# A minibinder against a Raf-like protein from Bifidobacterium

The target was a Raf-like protein from Bifidobacterium, or possibly one domain of it. The site combined loops bearing aromatic and other hydrophobic side chains with the start of an arginine-rich helix.

Target sequence: MGKTVVGSISARFAELRRKLGVMQEFLVQCGGIGEDHRFFTEFTGRGDDISPSFHLLSIPEGTETLAIVLRDESHPIFGSMTHWLIWNLPVDPDIAANIAKGTRSGRGNARQGVAYGWHRYRGPKPPKGTTHRYVFTVYAVNGELDLGGMTTLRRLRKAMRGKVLGIGRVEGLFE

Starting binder, 66 residues: MEDYVEMLANVSLEEGIKRLEELAARTRDPRLRAGIEKIIEYLRNNPEKSAMIAIVMLDDVLDKLY

The predicted pose of the binder on its target:
């Protein structure tokens, strides 16, 4: 799927698959979320607030970069709130924890954008006595994205349009 | 829509609120205007927060509506 760009015919088929919503799901395991589906404190605003590790299974063929988005899906006012944006990660089934803060992450050509974590991972820290649901979405992308540090979620999604080969999700709770 | 990232970056909370009020006043879509008004209310109730958080909140409102 999206393996080869051989003239206009192959490009047309790849575009058609994306337009028809034929997008592969792949499995994401997160080293920061335990068997009880809760974040370990180290990866939250109540601990060291570092990004967790990920192990990816069945990454689509043709993937050239990875992107990760973290969202709080339990925001009481807006329904959701974007915590972290990173894109242009090298393709690897293993993504190590503790991605450095800054627009340039030190992970190949990867960059971090404008989210609640301003150019860095910012983990869960819900109001005391509340439990929020947080979702990591990992995108398998068929090329590099030409985006700078002032990139928001909407800008990232616009740049990924027509380039996403697959999506993997993992969620966790934190209180 | 004006580039809200540039509009709200590196401004004081008071100036950020003022700019959001001006944006709401010229916004024709009532759903978007209501979202902007919620952001203004949030900032007023959380004066320790930076106006820059409004960039993220407005981006999320726009993502939801459009």
């Amino acid at each position: 799927m999206g393996k080869t760009v051989v003239g206009s015919i192959s490009a047309r088929f790849a575009e058609l698959r994306r337009k028809l919503g034929v997008m592969q799901e792949f499995l994401v395991q997160c080293g920061g979320i335990g068997e009880d589906h809760r974040f370990f404190t180290e990866f939250t605003g109540r601990g060291d607030d570092i990004s967790p590790s990920f192990h990816l299974l069945s990454i689509p063929e043709g993937t050239e970069t990875l992107a990760i988005v973290l969202r709080d899906e339990s925001h009481p006012i807006f329904g959701s709130m974007t915590h972290w944006l990173i894109w242009n990660l090298p393709v690897d089934p293993d993504i190590a924890a503790n991605i450095a803060k800054g627009t340039r992450s030190g992970r190949g050509n990867a960059r971090q954008g404008v989210a609640y974590g301003w150019h860095r991972y910012r983990g869960p820290k819900p109001p005391k006595g509340t439990t929020h649901r947080y979702v990591f979405t990992v995108y398998a992308v068929n090329g590099e994205l030409d985006l700078g540090g002032m990139t928001t979620l909407r800008r990232l999604r616009k740049a990924m349009r027509g380039k996403v080969l697959g999506i993997g999700r993992v969620e966790g709770l934190f209180e | 829509m004006e580039d809200y990232v540039e509009m709200l970056a590196n401004v004081s909370l008071e100036e950020g609120i003022k700019r959001l009020e001006e944006l709401a006043a010229r916004t024709r879509d009532p759903r978007l205007r209501a979202g902007i008004e919620k952001i203004i209310e949030y900032l007023r109730n959380n004066p320790e927060k930076s106006a820059m958080i409004a960039i993220v909140m407005l981006d999320d409102v726009l993502d939801k509506l459009y």

All structures and outcomes here were computed, and none was tested by experiment. Each trial altered the parent sequence, meaning the best design up to that point, and was compared with it.

## The middle of binder helix 4

The D59A variant was predicted to lose much of its affinity. The aspartate had hydrogen-bonded to the target's T152 and the backbone of L153 and R154. Alanine could do none of this, and it lay against target Y116 in a different pose, suggesting that those bonds had fixed the binder's position.

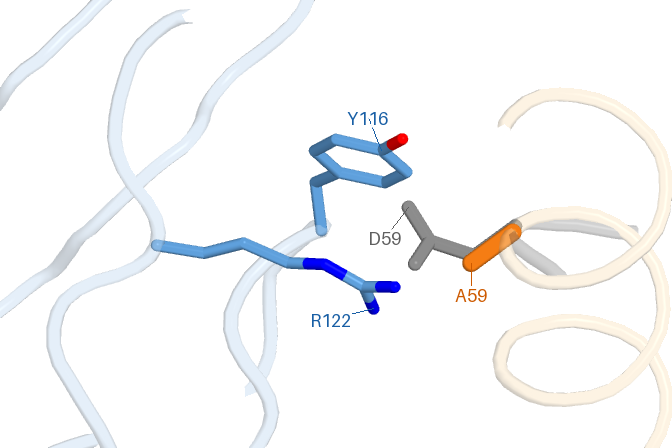
D59A near target Y116 and R122, with the old binder laid onto the new pose; old side chains are gray, new ones orange and target residues blue. The close-ups each come from a single predicted structure, whose polar contacts are dashed; a bond that most other predictions lack is treated as absent in the text.

V56F was evaluated next, and the predicted effect was strongly unfavorable. Valine had sat against target M81 and A115. Phenylalanine kept these neighbors and reached Y116, but was probably too bulky to sit comfortably there.

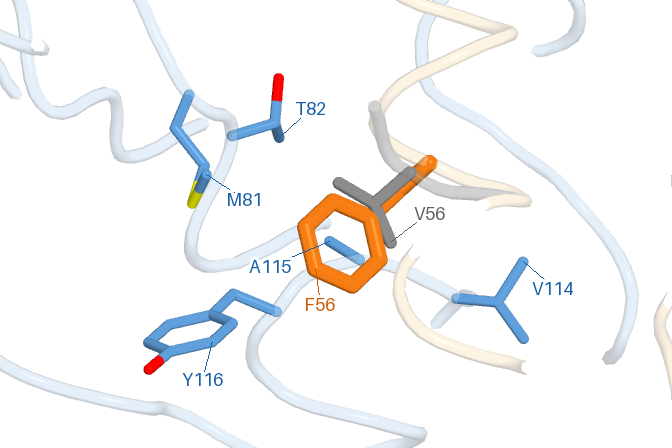
V56F with target M81, T82, V114, A115 and Y116.

I53L roughly matched the parent sequence in the prediction. Either isomer rested on target Y116, so branching seemed to matter little. Isoleucine was retained.

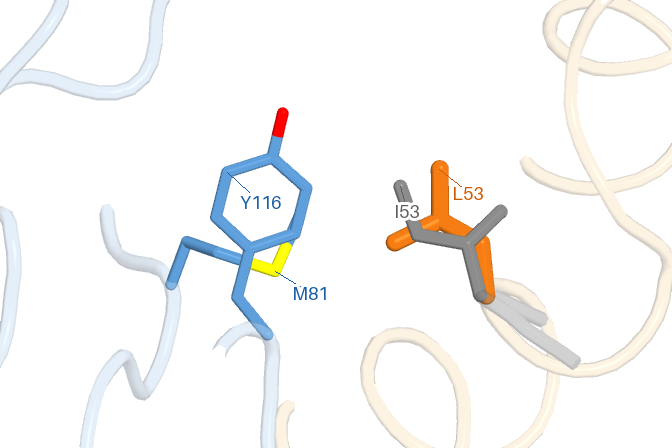
I53L with target M81 and Y116.

## The chain ends and helix 3

The variant combining E2P and K64Q gained predicted affinity and became the parent sequence. Position 2 had no lasting target contact either way, and glutamine preserved the lysine's hydrogen bond to the backbone of target F78. Binder D60 now met M81, and the L62 backbone bonded to R154. Shedding a positive charge near a basic surface may have helped, but neither replacement was tested alone.

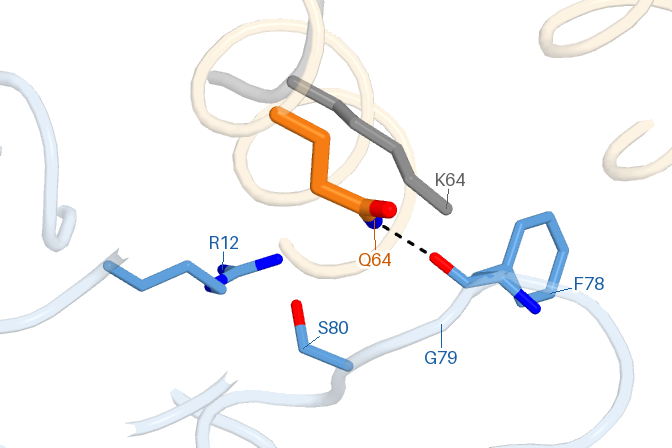
K64Q with target R12, F78, G79 and S80.

For Y66R, the computed verdict was unfavorable. The terminal tyrosine had only grazed target K19 and R154, whereas arginine brought a like charge close to R154. Repulsion was a plausible cause, and the L62 backbone bond to R154 also disappeared.

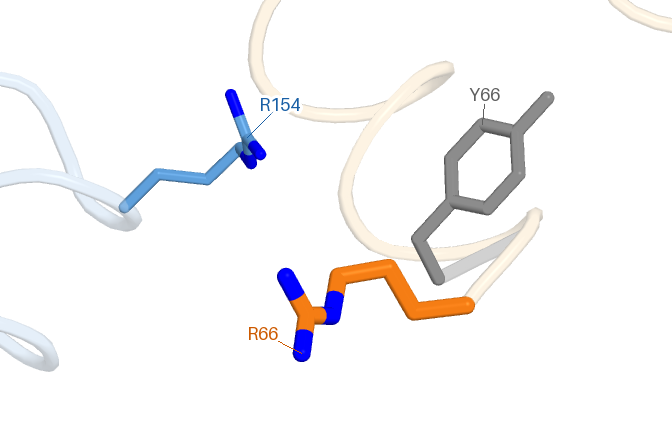
Y66R with target R154.

K38I, in helix 3, underperformed the parent sequence in the model. Both lysine and isoleucine lay against target I77 and F78, so the contacts did not explain the loss.

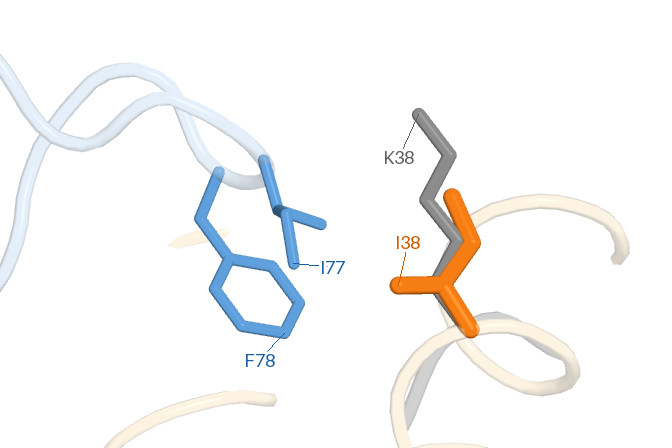
K38I with target I77 and F78.

With D3S and L62F together, the binder was predicted to lose a great deal of affinity. Serine gave up the aspartate's salt bridge to target R155, and binder V5 lost that arginine too. Phenylalanine still leaned on R154, but without the backbone hydrogen bond. Either replacement could have been responsible.

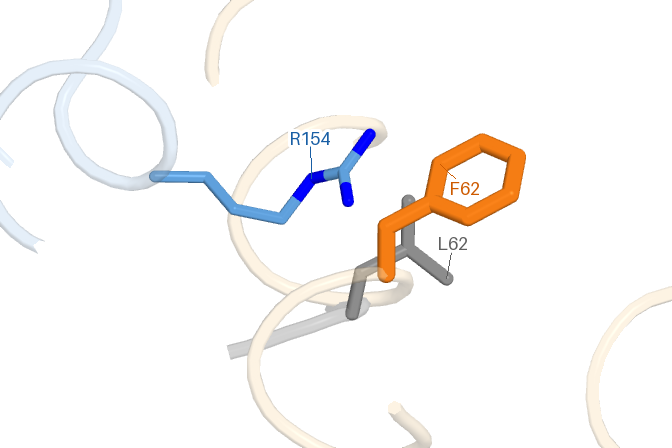
L62F with target R154.

## Facing target W118, Y116 and F78

M52R, in helix 4, was judged favorable for predicted binding and was carried forward. Like methionine, arginine lay against target W118, while binder V56 traded contact with V114 for M81. A guanidinium group can interact well with an aromatic ring, which may explain the gain.

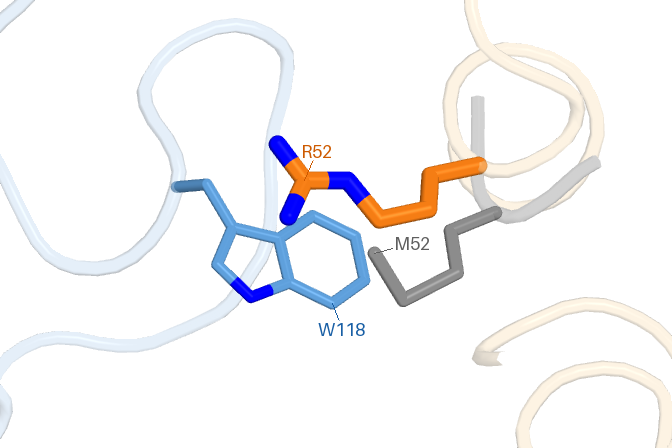
M52R with target W118.

M57I outperformed the parent sequence in the prediction and was also kept. Isoleucine touched target F78 and M81, as methionine had, but its stiffer, branched shape may have seated the binder differently. Binder A9 reached W118, Y42 met I77, and K38 bonded to the I77 backbone. Meanwhile I39 eased away from F78, and D60 lost M81 and its bond to the T82 backbone.

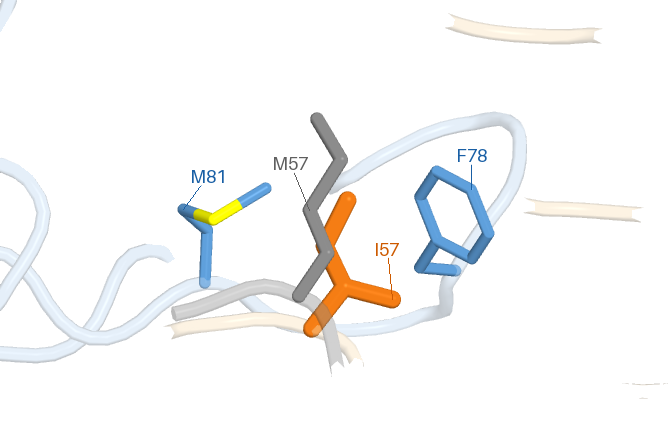
M57I with target F78 and M81.

The K38Y and D60W variant showed a large loss of predicted affinity. Tyrosine stayed against target I77 and F78 but lacked the lysine's backbone hydrogen bond. Tryptophan exchanged the salt bridge with target R71 for contact with F78. Aromatic packing apparently did not make up for the polar interactions, although the individual costs were not separated.

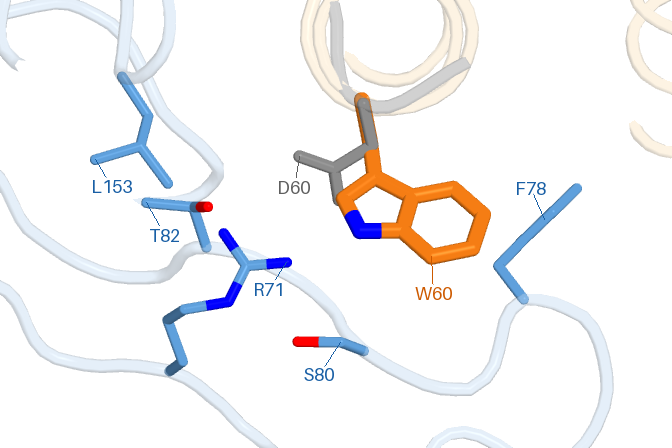
D60W with target R71, F78, S80, T82 and L153.

The computed call on I39F, in helix 3, was strongly unfavorable. Isoleucine had only brushed target F78, and phenylalanine pressed against it. Binder E6 gained a salt bridge to R155, among other new contacts, but K38 lost F78, A9 lost W118, and K49 lost its hydrogen bond to Y116. The larger ring probably nudged the binder out of its earlier fit.

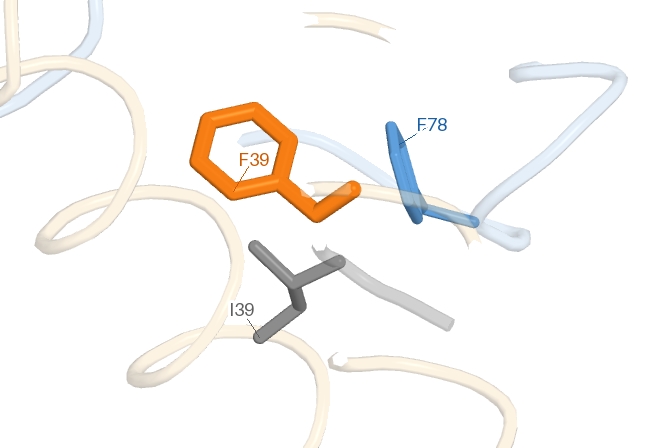
I39F with target F78.

K49R, in the loop before helix 4, fell short of the parent sequence in the model. Arginine hydrogen-bonded to target Y116 just as lysine had, leaving no evident reason for the decline.

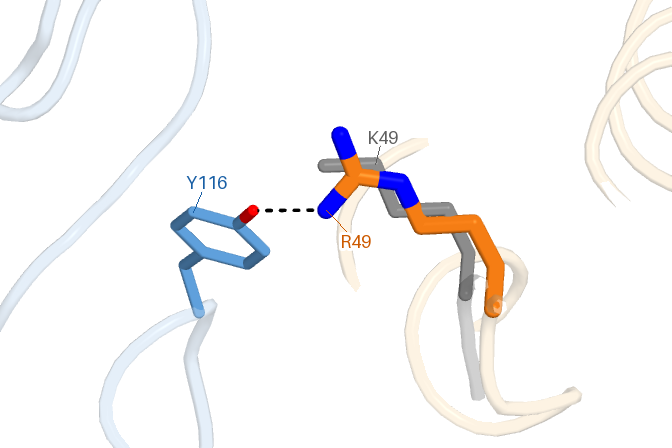
K49R with target Y116.

## Along helix 4 to the binder's tail

The L62D variant was predicted to bind far more weakly. Leucine had rested against target R154, and aspartate formed a salt bridge with it instead. An arginine also offers a nonpolar stalk, and covering that may have been worth more than pairing with the charge.

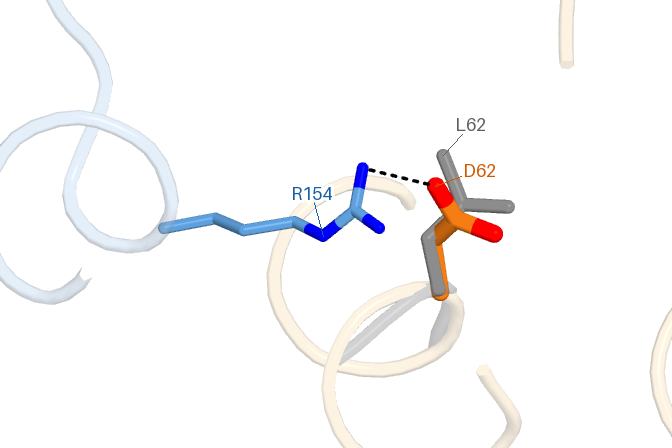
L62D with target R154.

I55G was assessed as strongly unfavorable for predicted binding. Isoleucine had covered part of target W118, while glycine made no lasting contact. Binder I53 and V56 also lost M81, and a new salt bridge from D59 to R154 did not compensate. Glycine probably both left a gap and loosened the helix.

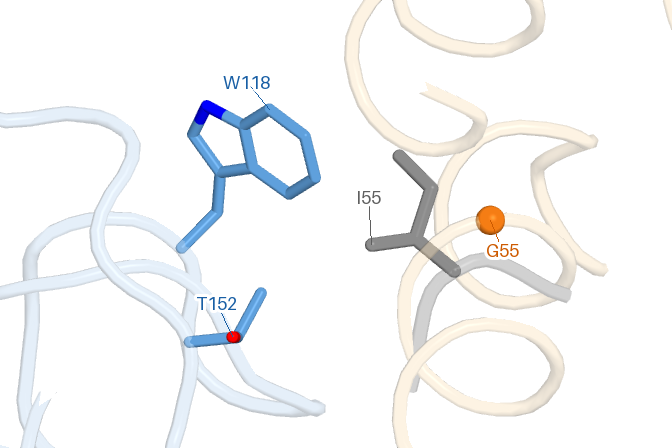
I55G with target W118 and T152.

The pair I53E and I57M underperformed the parent sequence in the prediction. Glutamate kept target Y116 but lost M81, and the restored methionine still met F78 and M81. The hydrogen bonds from binder K38 and K49 vanished, though D63 gained a salt bridge to R12. Since isoleucine had already been favored at 57, the reversal alone might account for the loss.

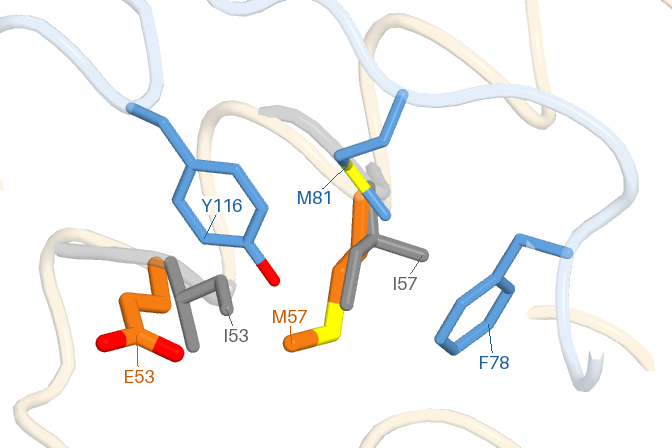
I53E and I57M with target F78, M81 and Y116.

The L62A variant lost much of its predicted affinity. Alanine scarcely reached target R154, against which leucine had lain, and binder V56 lost M81. Together with L62D, this suggested that the position needed a sizeable nonpolar side chain.

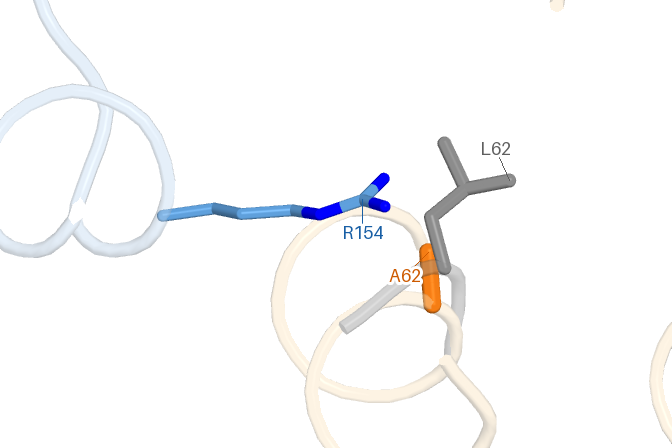
L62A with target R154.

For D63N with Y66P, the computed effect was unfavorable. Asparagine remained against target R154 but lacked the salt bridge to R157, and proline gave up the tyrosine's faint contact with R154. The missing charge was the likelier cause, though it was not isolated.

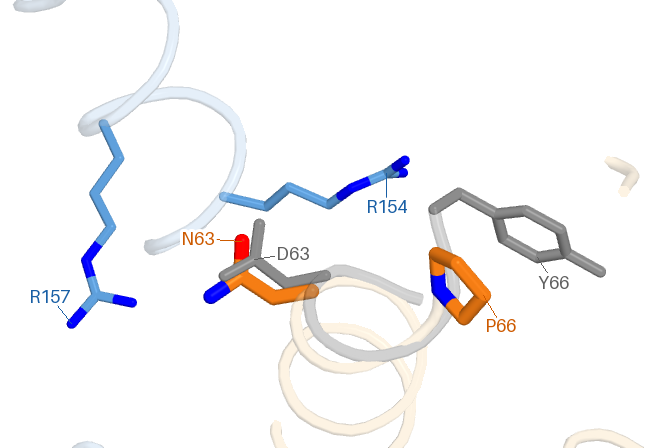
D63N and Y66P with target R154 and R157.

R52M was predicted to underperform the parent sequence. Methionine still touched target W118, but binder A9 no longer did. The reversal confirmed the model's preference for arginine here, now with I57 present.

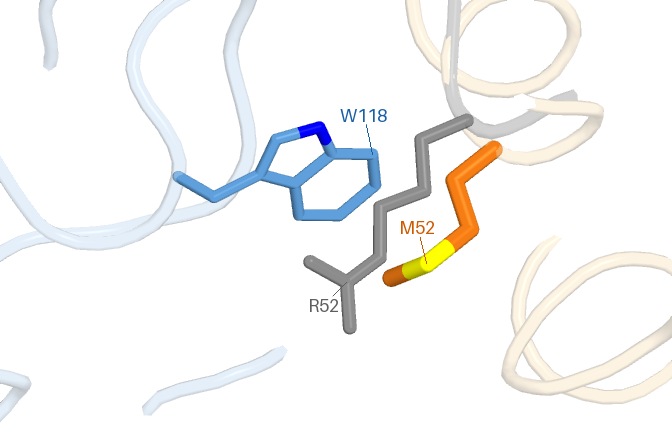
R52M with target W118.

## The assembled interface

The best design carried E2P, M52R, M57I and K64Q. It was predicted to bind far better than the starting binder, and its interface was modelled with confidence.

Final sequence: MPDYVEMLANVSLEEGIKRLEELAARTRDPRLRAGIEKIIEYLRNNPEKSARIAIVILDDVLDQLY

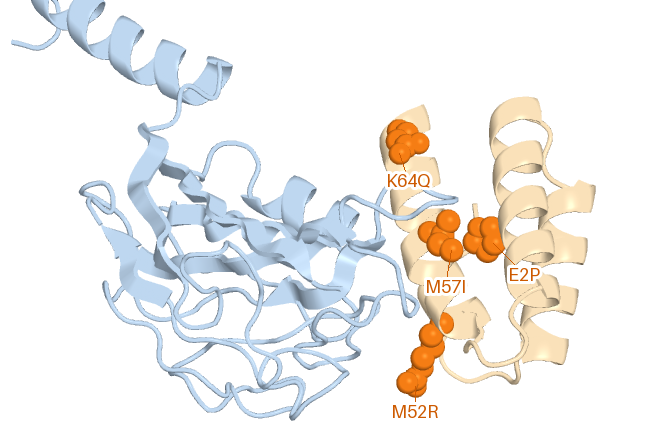
The final complex, with the target pale blue, the binder pale orange and side chains that differ from the start shown as orange spheres.

The predictions favored an interface carried mainly by binder helix 4. Against the target's hydrophobic loops, they preferred arginine at 52 and isoleucine at 55 on W118, isoleucine or leucine at 53 on Y116, a compact valine at 56 by M81 and A115, and isoleucine at 57 on F78 and M81. At the margins, lysines did best at 38 and 49, with isoleucine preferred to phenylalanine at 39.

Toward the target's basic side, they favored aspartate at 59, bonded to T152 and the adjoining backbone, and leucine at 62 against R154. Binder D3, D60 and D63, paired with target R155, R71 and R157, also looked worth keeping, although each was replaced only alongside another residue.

The predictions argued against aromatic bulk at 39 or 56, glycine at 55, a small or acidic residue at 62, and a positive charge at 66 beside target R154.